# Recognizing the helices and strands of a NIPSNAP domain with a nanobody

A surface that mixes small nonpolar side chains with charged ones poses a double problem. Alanines and prolines offer little to grip, while acids, bases and exposed backbone are costly to bury unless a partner replaces the water around them. The site considered here, on a NIPSNAP domain-containing protein from Actinomycetes, spreads this mixture across helices, strands and loops.

Target sequence: MFYEIRTEHARPGRGAELARYLDETVIPLHREQGMQVVGSFTGAADTVVWIRRFEDDADRERILEAVHQDPRCAAPAAAVSALTSDPAATIRLVPTAGSALR

Starting nanobody: QVQLVETGGGLVQPGGSLRLSCTASGFAIRNSDMRWVRQAPGKGLEWLSGILRSNGKTTYADSVKGRFTISRDNAKNTLYLQMNSLQPDDTAVYFCAAYVRRRPPGTPVVLDGFYWGQGTQVTVSS

In silico complex, binder last:
């Protein structure tokens, strides 16, 4: 199992708008397809970060394929693209022995 | 640079056919989930069809099932949408999109997301 830290780079001044859109539309749709979304955060310089947990690479691929073929996810994907300046960056992490996240 | 360019739109009479092409550069389409989407005048985006990278499985919206066929030619790096039995309400701008993942060398970071073409106009009218 692993976590993905996904950083979205909103266009200047659009960080709050992007965060609201992720919370209200994007994240709920991903959760409906079985994604474990651990949390979402705003950062400096109009960044928005959301953290996802997967059991393995097969689990990740299965969930993303379901999202990519969900008709409800096409317009939100376009909206995120319009609100961001760069592709999202993801980093894969595994909890330390002392982490409360498992 | 990742780029998608749609071609093949135009004016067609009701009942007619068109084939749209989406030529990709900067990535290999066999490695990407891809889709066709349209936007009719004054309306939101409508998902039409998708093709999965993993096994090439295709899916279709009910509104186009049986009339439209998504396909790809990995050697030409091109996605297609064959559209048959076109009706006036198929009039729209048609876009292709690809989910592209890149791992820059020497980093743990993955860059990924959907990239979109500029769109091609399809008009169905007498």
């Amino acid at each position: 199992m692993f976590y993905e830290i996904r950083t979205e780079h909103a266009r200047p001044g659009r960080g709050a708008e992007l965060a609201r859109y992720l919370d209200e539309t994007v994240i709920p749709l991903h959760r409906e397809q079985g994604m474990q979304v651990v949390g979402s955060f705003t950062g400096a310089a109009d960044t928005v970060v959301w953290i996802r947990r997967f059991e393995d690479d097969a689990d990740r691929e299965r969930i993303l394929e379901a999202v990519h073929q969900d008709p409800r996810c096409a317009a939100p994907a376009a909206a995120v693209s319009a609100l961001t300046s760069d592709p999202a960056a993801t980093i894969r992490l595994v909890p330390t022995a002392g982490s409360a996240l498992r | 640079q990742v780029q998608l360019v749609e071609t093949g739109g135009g004016l067609v009479q009701p009942g007619g056919s068109l084939r749209l092409s989406c030529t990709a550069s900067g990535f290999a389409i066999r490695n990407s989930d891809m889709r066709w989407v349209r936007q009719a005048p004054g309306k939101g985006l409508e998902w039409l069809s998708g093709i999965l990278r993993s096994n090439g499985k295709t899916t279709y919206a009910d509104s186009v099932k049986g009339r439209f066929t998504i396909s790809r030619d990995n050697a030409k790096n091109t996605l297609y949408l064959q559209m048959n039995s076109l009706q006036p309400d198929d009039t729209a701008v048609y876009f292709c999109a690809a989910y592209v993942r890149r791992r820059p060398p020497g980093t743990p970071v993955v860059l990924d997301g959907f990239y979109w073409g500029q769109g091609t106009q399809v008009t169905v009218s007498s």

All structures and outcomes are computed, and none has been tested by experiment. A script chooses the mutations, and each variant is compared with its parent, the best design up to that point. Residues are numbered sequentially along each chain, without an antibody numbering scheme.

## CDR3 and its flanking contacts

The first variant combines R53Y in the binder's CDR2 loop with G113D in CDR3, and it scores above the starting design. Position 53 gives up a salt bridge to target E61, which the tyrosine only grazes. At 113, where glycine hardly reaches target R6, aspartate forms a salt bridge with that strand residue, packs against target P87 and hydrogen-bonds to the backbone of target A88. These additions plausibly outweigh both the lost bridge and the nearby negative charge of target E8, although the two mutations are not tested apart. Both are carried forward.

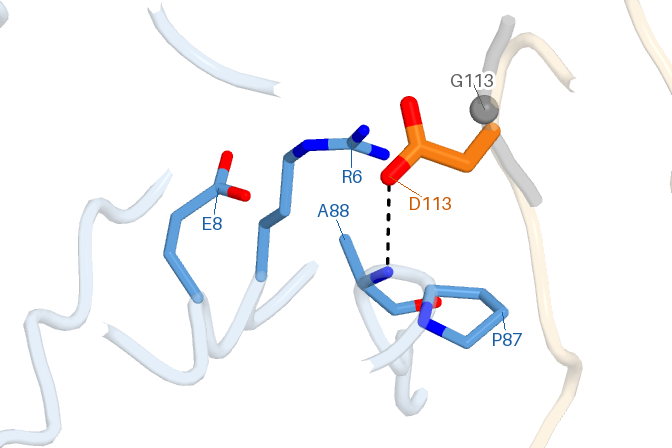
G113D beside target R6, E8, P87 and A88, with the old side chain in gray, the new one in orange and target residues in blue. Dashes in these pictures mark polar contacts in a single prediction; a bond that most other predictions lack is treated as absent in the text.

Pairing G50A in CDR2 with L111P in CDR3 gives a variant that scores far below the parent. Binder G50 lies at the fringe of target Q69 in the parent, and binder L111 rests on target A89. The variant cannot be placed reliably on the target, so its contacts are unknown. Proline may distort CDR3 where it meets the target backbone, or position 50 may need glycine's small size and flexibility.

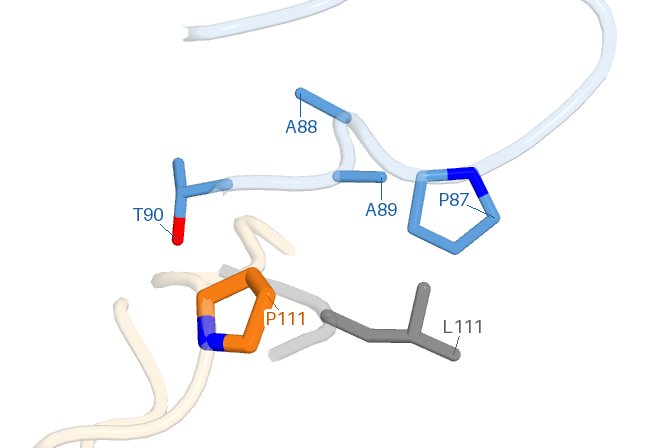
L111P, with the variant laid onto the parent's pose, beside target P87, A88, A89 and T90.

With Y99T and R101D, both in CDR3, the design scores far below the parent. Binder Y99 hydrogen-bonds to target R60 and packs against target H68, whereas the shorter threonine scarcely reaches the histidine. Aspartate at 101 removes a positive charge from the vicinity of target R60 and R92 but finds no lasting partner. Losing the tyrosine is a likely cost, though the aspartate may share the blame.

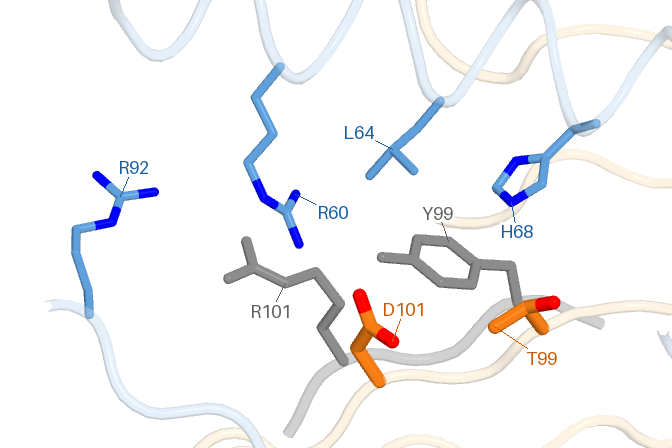
Y99T and R101D with target R60, L64, H68 and R92.

F114W, a single mutation in CDR3, scores above the parent and is kept. Both rings pack against H68 on the target helix, and the hydrogen bond from binder Y99 moves from target R60 to R6. The larger indole may cover the histidine more fully, but the contacts alone do not settle the reason.

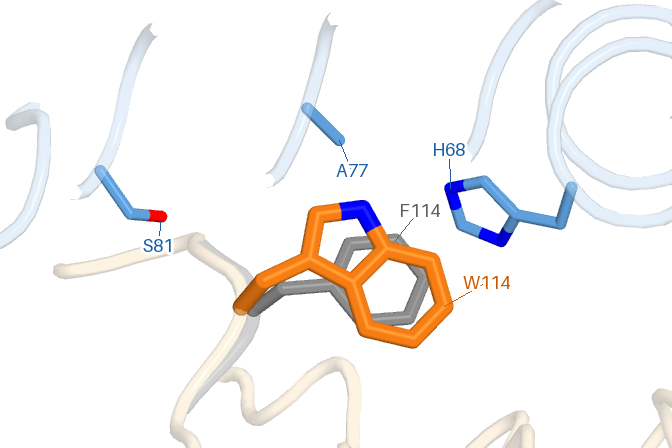
F114W with target H68, A77 and S81.

The variant carrying Y53N in CDR2 and Y115I in CDR3 scores below the parent. Asparagine loses the tyrosine's faint contact with target E61, while isoleucine still packs against target P87. Elsewhere, binder K57 loses a backbone hydrogen bond to target Q69, and binder T59 stops packing on that glutamine. A looser fit of CDR2 may be responsible, as may the loss of an aromatic ring against proline.

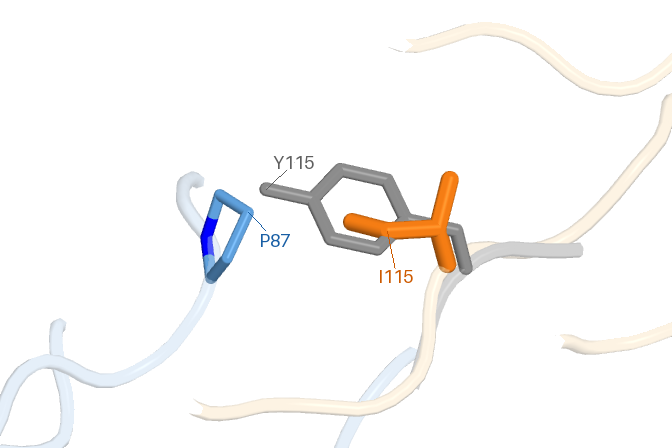
Y115I next to target P87.

D112I, in CDR3, scores far below the parent. The aspartate forms a salt bridge with target R60, and its backbone hydrogen-bonds to target R6 and to the backbone of A88. With isoleucine, no dependable arrangement of the complex emerges. A branched hydrocarbon cannot balance the target's arginines, so the carboxylate probably anchors this part of the loop, despite lying near acidic target E4.

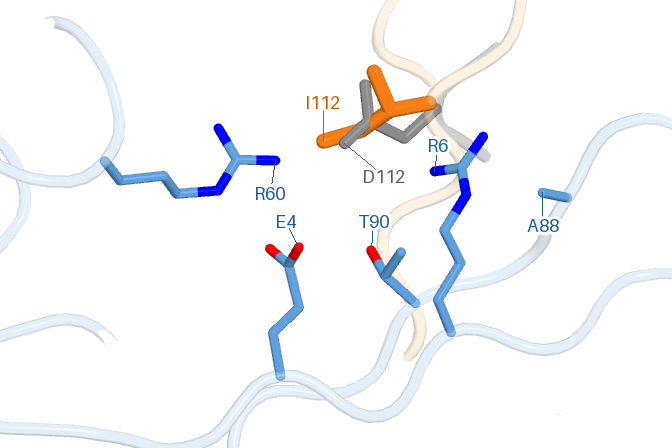
D112I, with the variant superimposed on the parent's pose, among target E4, R6, R60, A88 and T90.

K57S in CDR2 and L111I in CDR3 together score level with the parent and are not adopted. Position 57 bonds to target Q69 through its backbone, which serine supplies as readily as lysine. Isoleucine keeps leucine's contact with target A89 and also reaches P87, to no evident advantage. Either aliphatic shape seems to suit this shallow patch.

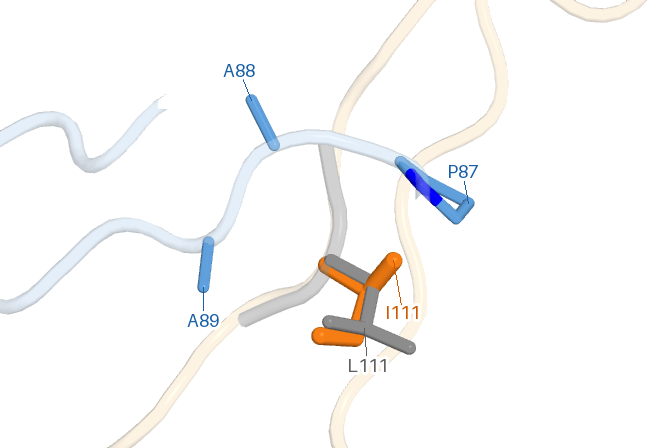
L111I with target P87, A88 and A89.

## The helical face around target H68

The CDR1 mutation D33L scores far below the parent. Aspartate hydrogen-bonds to target H68, while leucine, of similar shape, can only pack against it. The backbone bond from binder K57 and the packing of binder T59, both on target Q69, also disappear. The likely lesson is that a histidine covered by aromatic rings still needs a polar partner for its nitrogen.

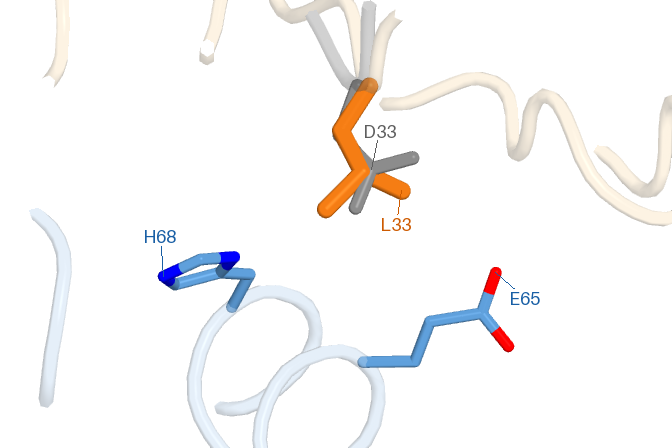
D33L with target E65 and H68.

R35W, also in CDR1, scores above the parent. Arginine hydrogen-bonds to the backbone of target H68 and packs against target A74. Tryptophan preserves both interactions and extends the packing to target H68 and A77. Its indole offers an NH donor on a broad, rigid ring, which appears well matched to a backbone carbonyl set among alanines. This variant becomes the parent.

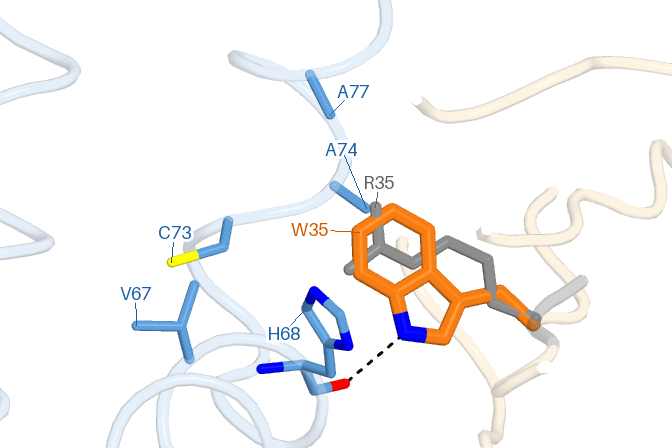
R35W with target V67, H68, C73, A74 and A77.

A variant with D33N in CDR1 and S54T in CDR2 scores about the same as the parent, which stays in place. Asparagine retains the hydrogen bond to target H68. Threonine retains serine's bond to target E65 and adds packing on E61, while binder T59 loses its hydrogen bond to target Q69. Set beside D33L, this suggests that position 33 needs hydrogen bonding more than charge.

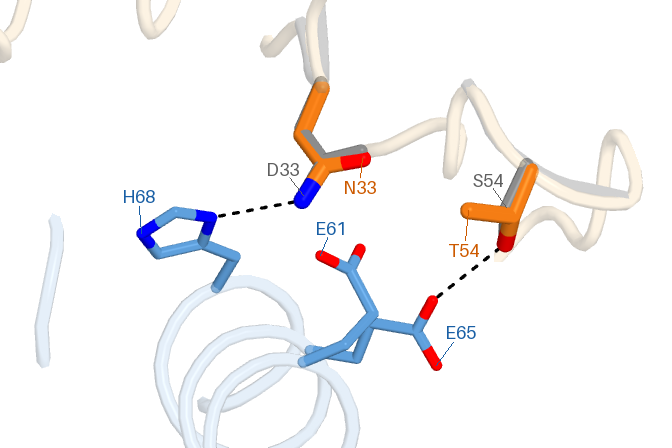
S54T and D33N with target E61, E65 and H68.

## Between the target's strand edge and helices

V110Y, in CDR3, scores on a par with the parent and is not retained. Valine and tyrosine both pair with target T90 backbone to backbone, which may explain why the side chain matters little. Nearby changes may offset one another: binder R101 gains a salt bridge to target E61, while binder V109 leaves target I91 and binder D112 loses its backbone bond to target A88.

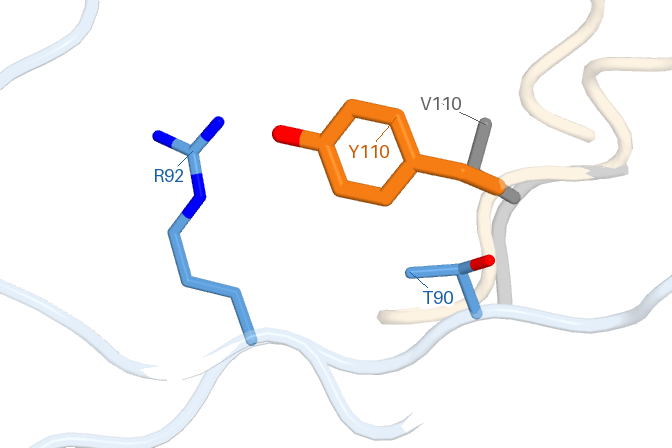
V110Y with target T90 and R92.

Introducing G50P into CDR2 puts the variant below the parent. Glycine only brushes target Q69, and proline does little more with Q69 and H68. The neighbors rearrange, however, with binder K57 taking over from binder T59 in bonding and packing to the glutamine. Proline's bulk or fixed backbone may shift CDR2 into a less favorable position.

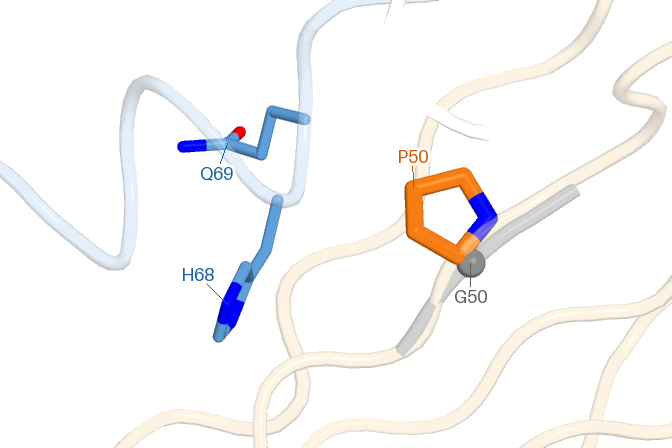
G50P with target H68 and Q69.

The CDR3 pair L111Y and W114Q scores far below the parent. Tyrosine packs on target A89 as leucine does, but glutamine makes only glancing contact with target H68 and A77, which W114 covers in the parent. Binder W35 also loses its bond to the H68 backbone and its packing on target A74 and A77. The pattern points toward position 114, without isolating it.

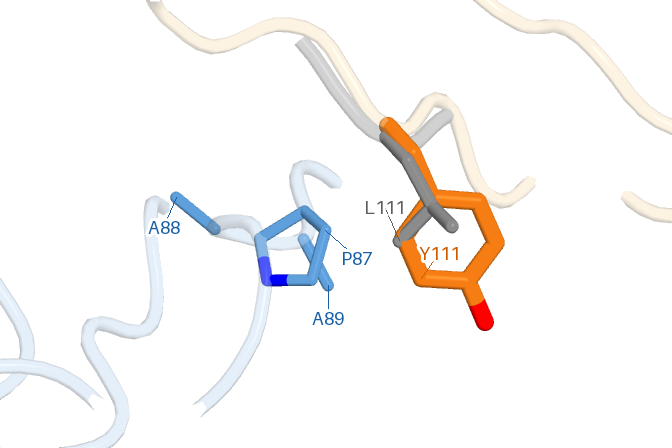
L111Y with target P87, A88 and A89.

P108Y, further out along CDR3, scores much like the parent and is set aside. Neither proline nor tyrosine does more than skim target T90. The added ring presumably has no surface to work against.

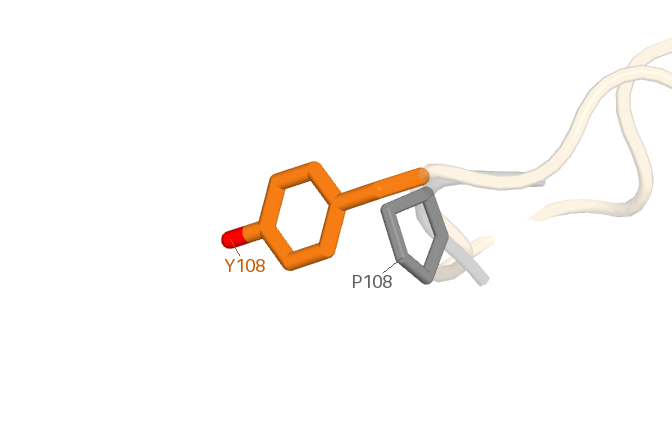
P108Y, with no target residue near enough to be drawn.

When K57Y in CDR2 accompanies W114V in CDR3, the variant scores below the parent. Position 57 stays at the margin of target Q69, while valine keeps none of the tryptophan's packing on target H68 and A77. Binder W35 again loses its hydrogen bond and its alanine contacts. Because this happens with two different replacements at 114, the two tryptophans probably support each other, although each variant carries a second mutation.

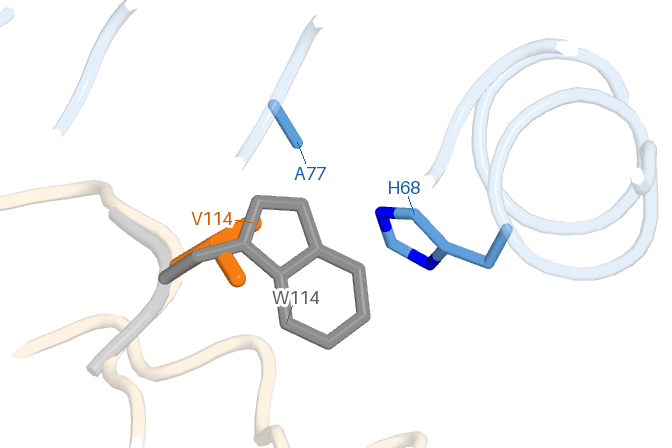
W114V with target H68 and A77.

## The target's glutamates and arginines

S54R, in CDR2, scores even with the parent and is not carried forward. Serine's hydrogen bond to target E65 gives way to salt bridges with target E61 and E65 and packing on E61, while binder T59 loses its hydrogen bond to target Q69. The charges are complementary, but the new pairs may only repay the cost of shedding water and immobilizing a long side chain.

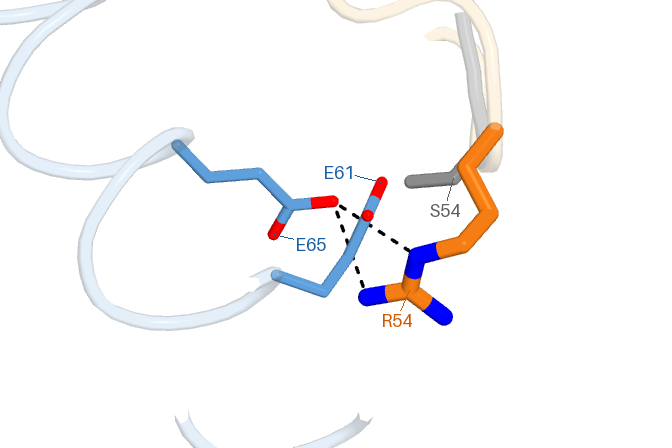
S54R with target E61 and E65.

The CDR3 mutation Y99G scores below the parent. Tyrosine hydrogen-bonds to target R6 and packs on target H68, spanning strand and helix, whereas glycine holds no stable contact. Binder D112 also loses its salt bridge to target R60 and its backbone bond to R6. The tyrosine therefore appears to organize the neighboring polar network as well as making its own contacts.

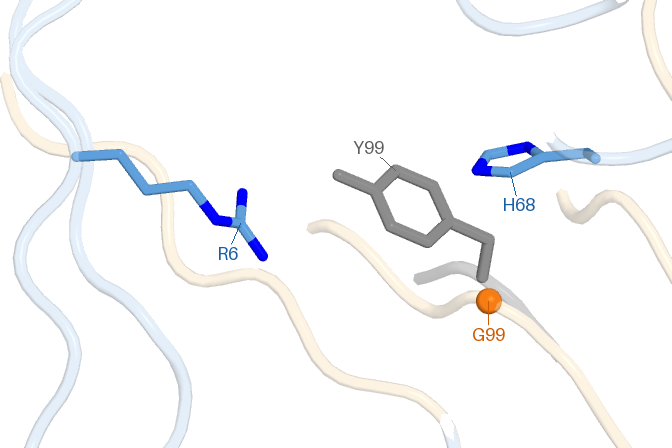
Y99G with target R6 and H68.

## The interface as a whole

The best design carries R35W, R53Y, G113D and F114W. It scores far above the starting nanobody, and its interface is predicted with confidence.

Final nanobody: QVQLVETGGGLVQPGGSLRLSCTASGFAIRNSDMWWVRQAPGKGLEWLSGILYSNGKTTYADSVKGRFTISRDNAKNTLYLQMNSLQPDDTAVYFCAAYVRRRPPGTPVVLDDWYWGQGTQVTVSS

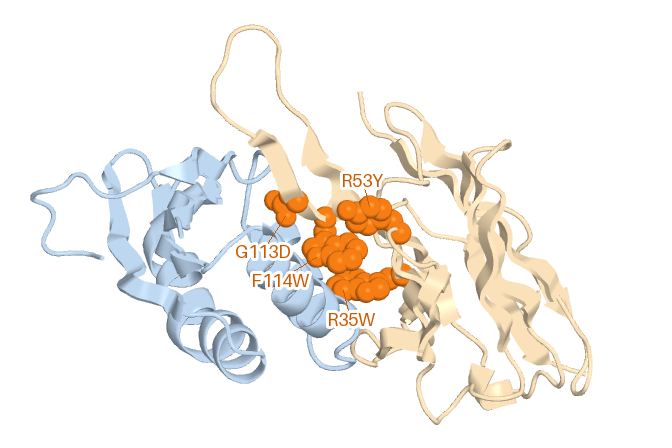
The final complex, with the target in pale blue, the binder in pale orange and the side chains that differ from the start as orange spheres.

On the helical face, the predictions favor surrounding target H68 with aromatic rings while giving it a polar partner. That means tryptophan at binder positions 35 and 114, tyrosine at 99, and a small hydrogen-bonding residue, aspartate or asparagine, at 33. Binder framework residues L45, W47 and W116 cover the adjoining alanine-rich surface, although no variant tests them.

Toward the strands, the predictions favor aspartate at binder 112, and probably at 113, facing the region of target R6 and R60. They also retain backbone pairing between binder 110 and target T90, with leucine or isoleucine at binder 111 against target A89. Tyrosine at binder 108 or 110 brings no predicted gain, nor do extra salt bridges from 54.

The changes to avoid, on this computed evidence, are aliphatic replacements at binder 33 or 112, small side chains in place of the rings at 99 or 114, and proline at 50 and possibly at 111. The favored designs add packing over this shallow surface while keeping its central polar groups paired.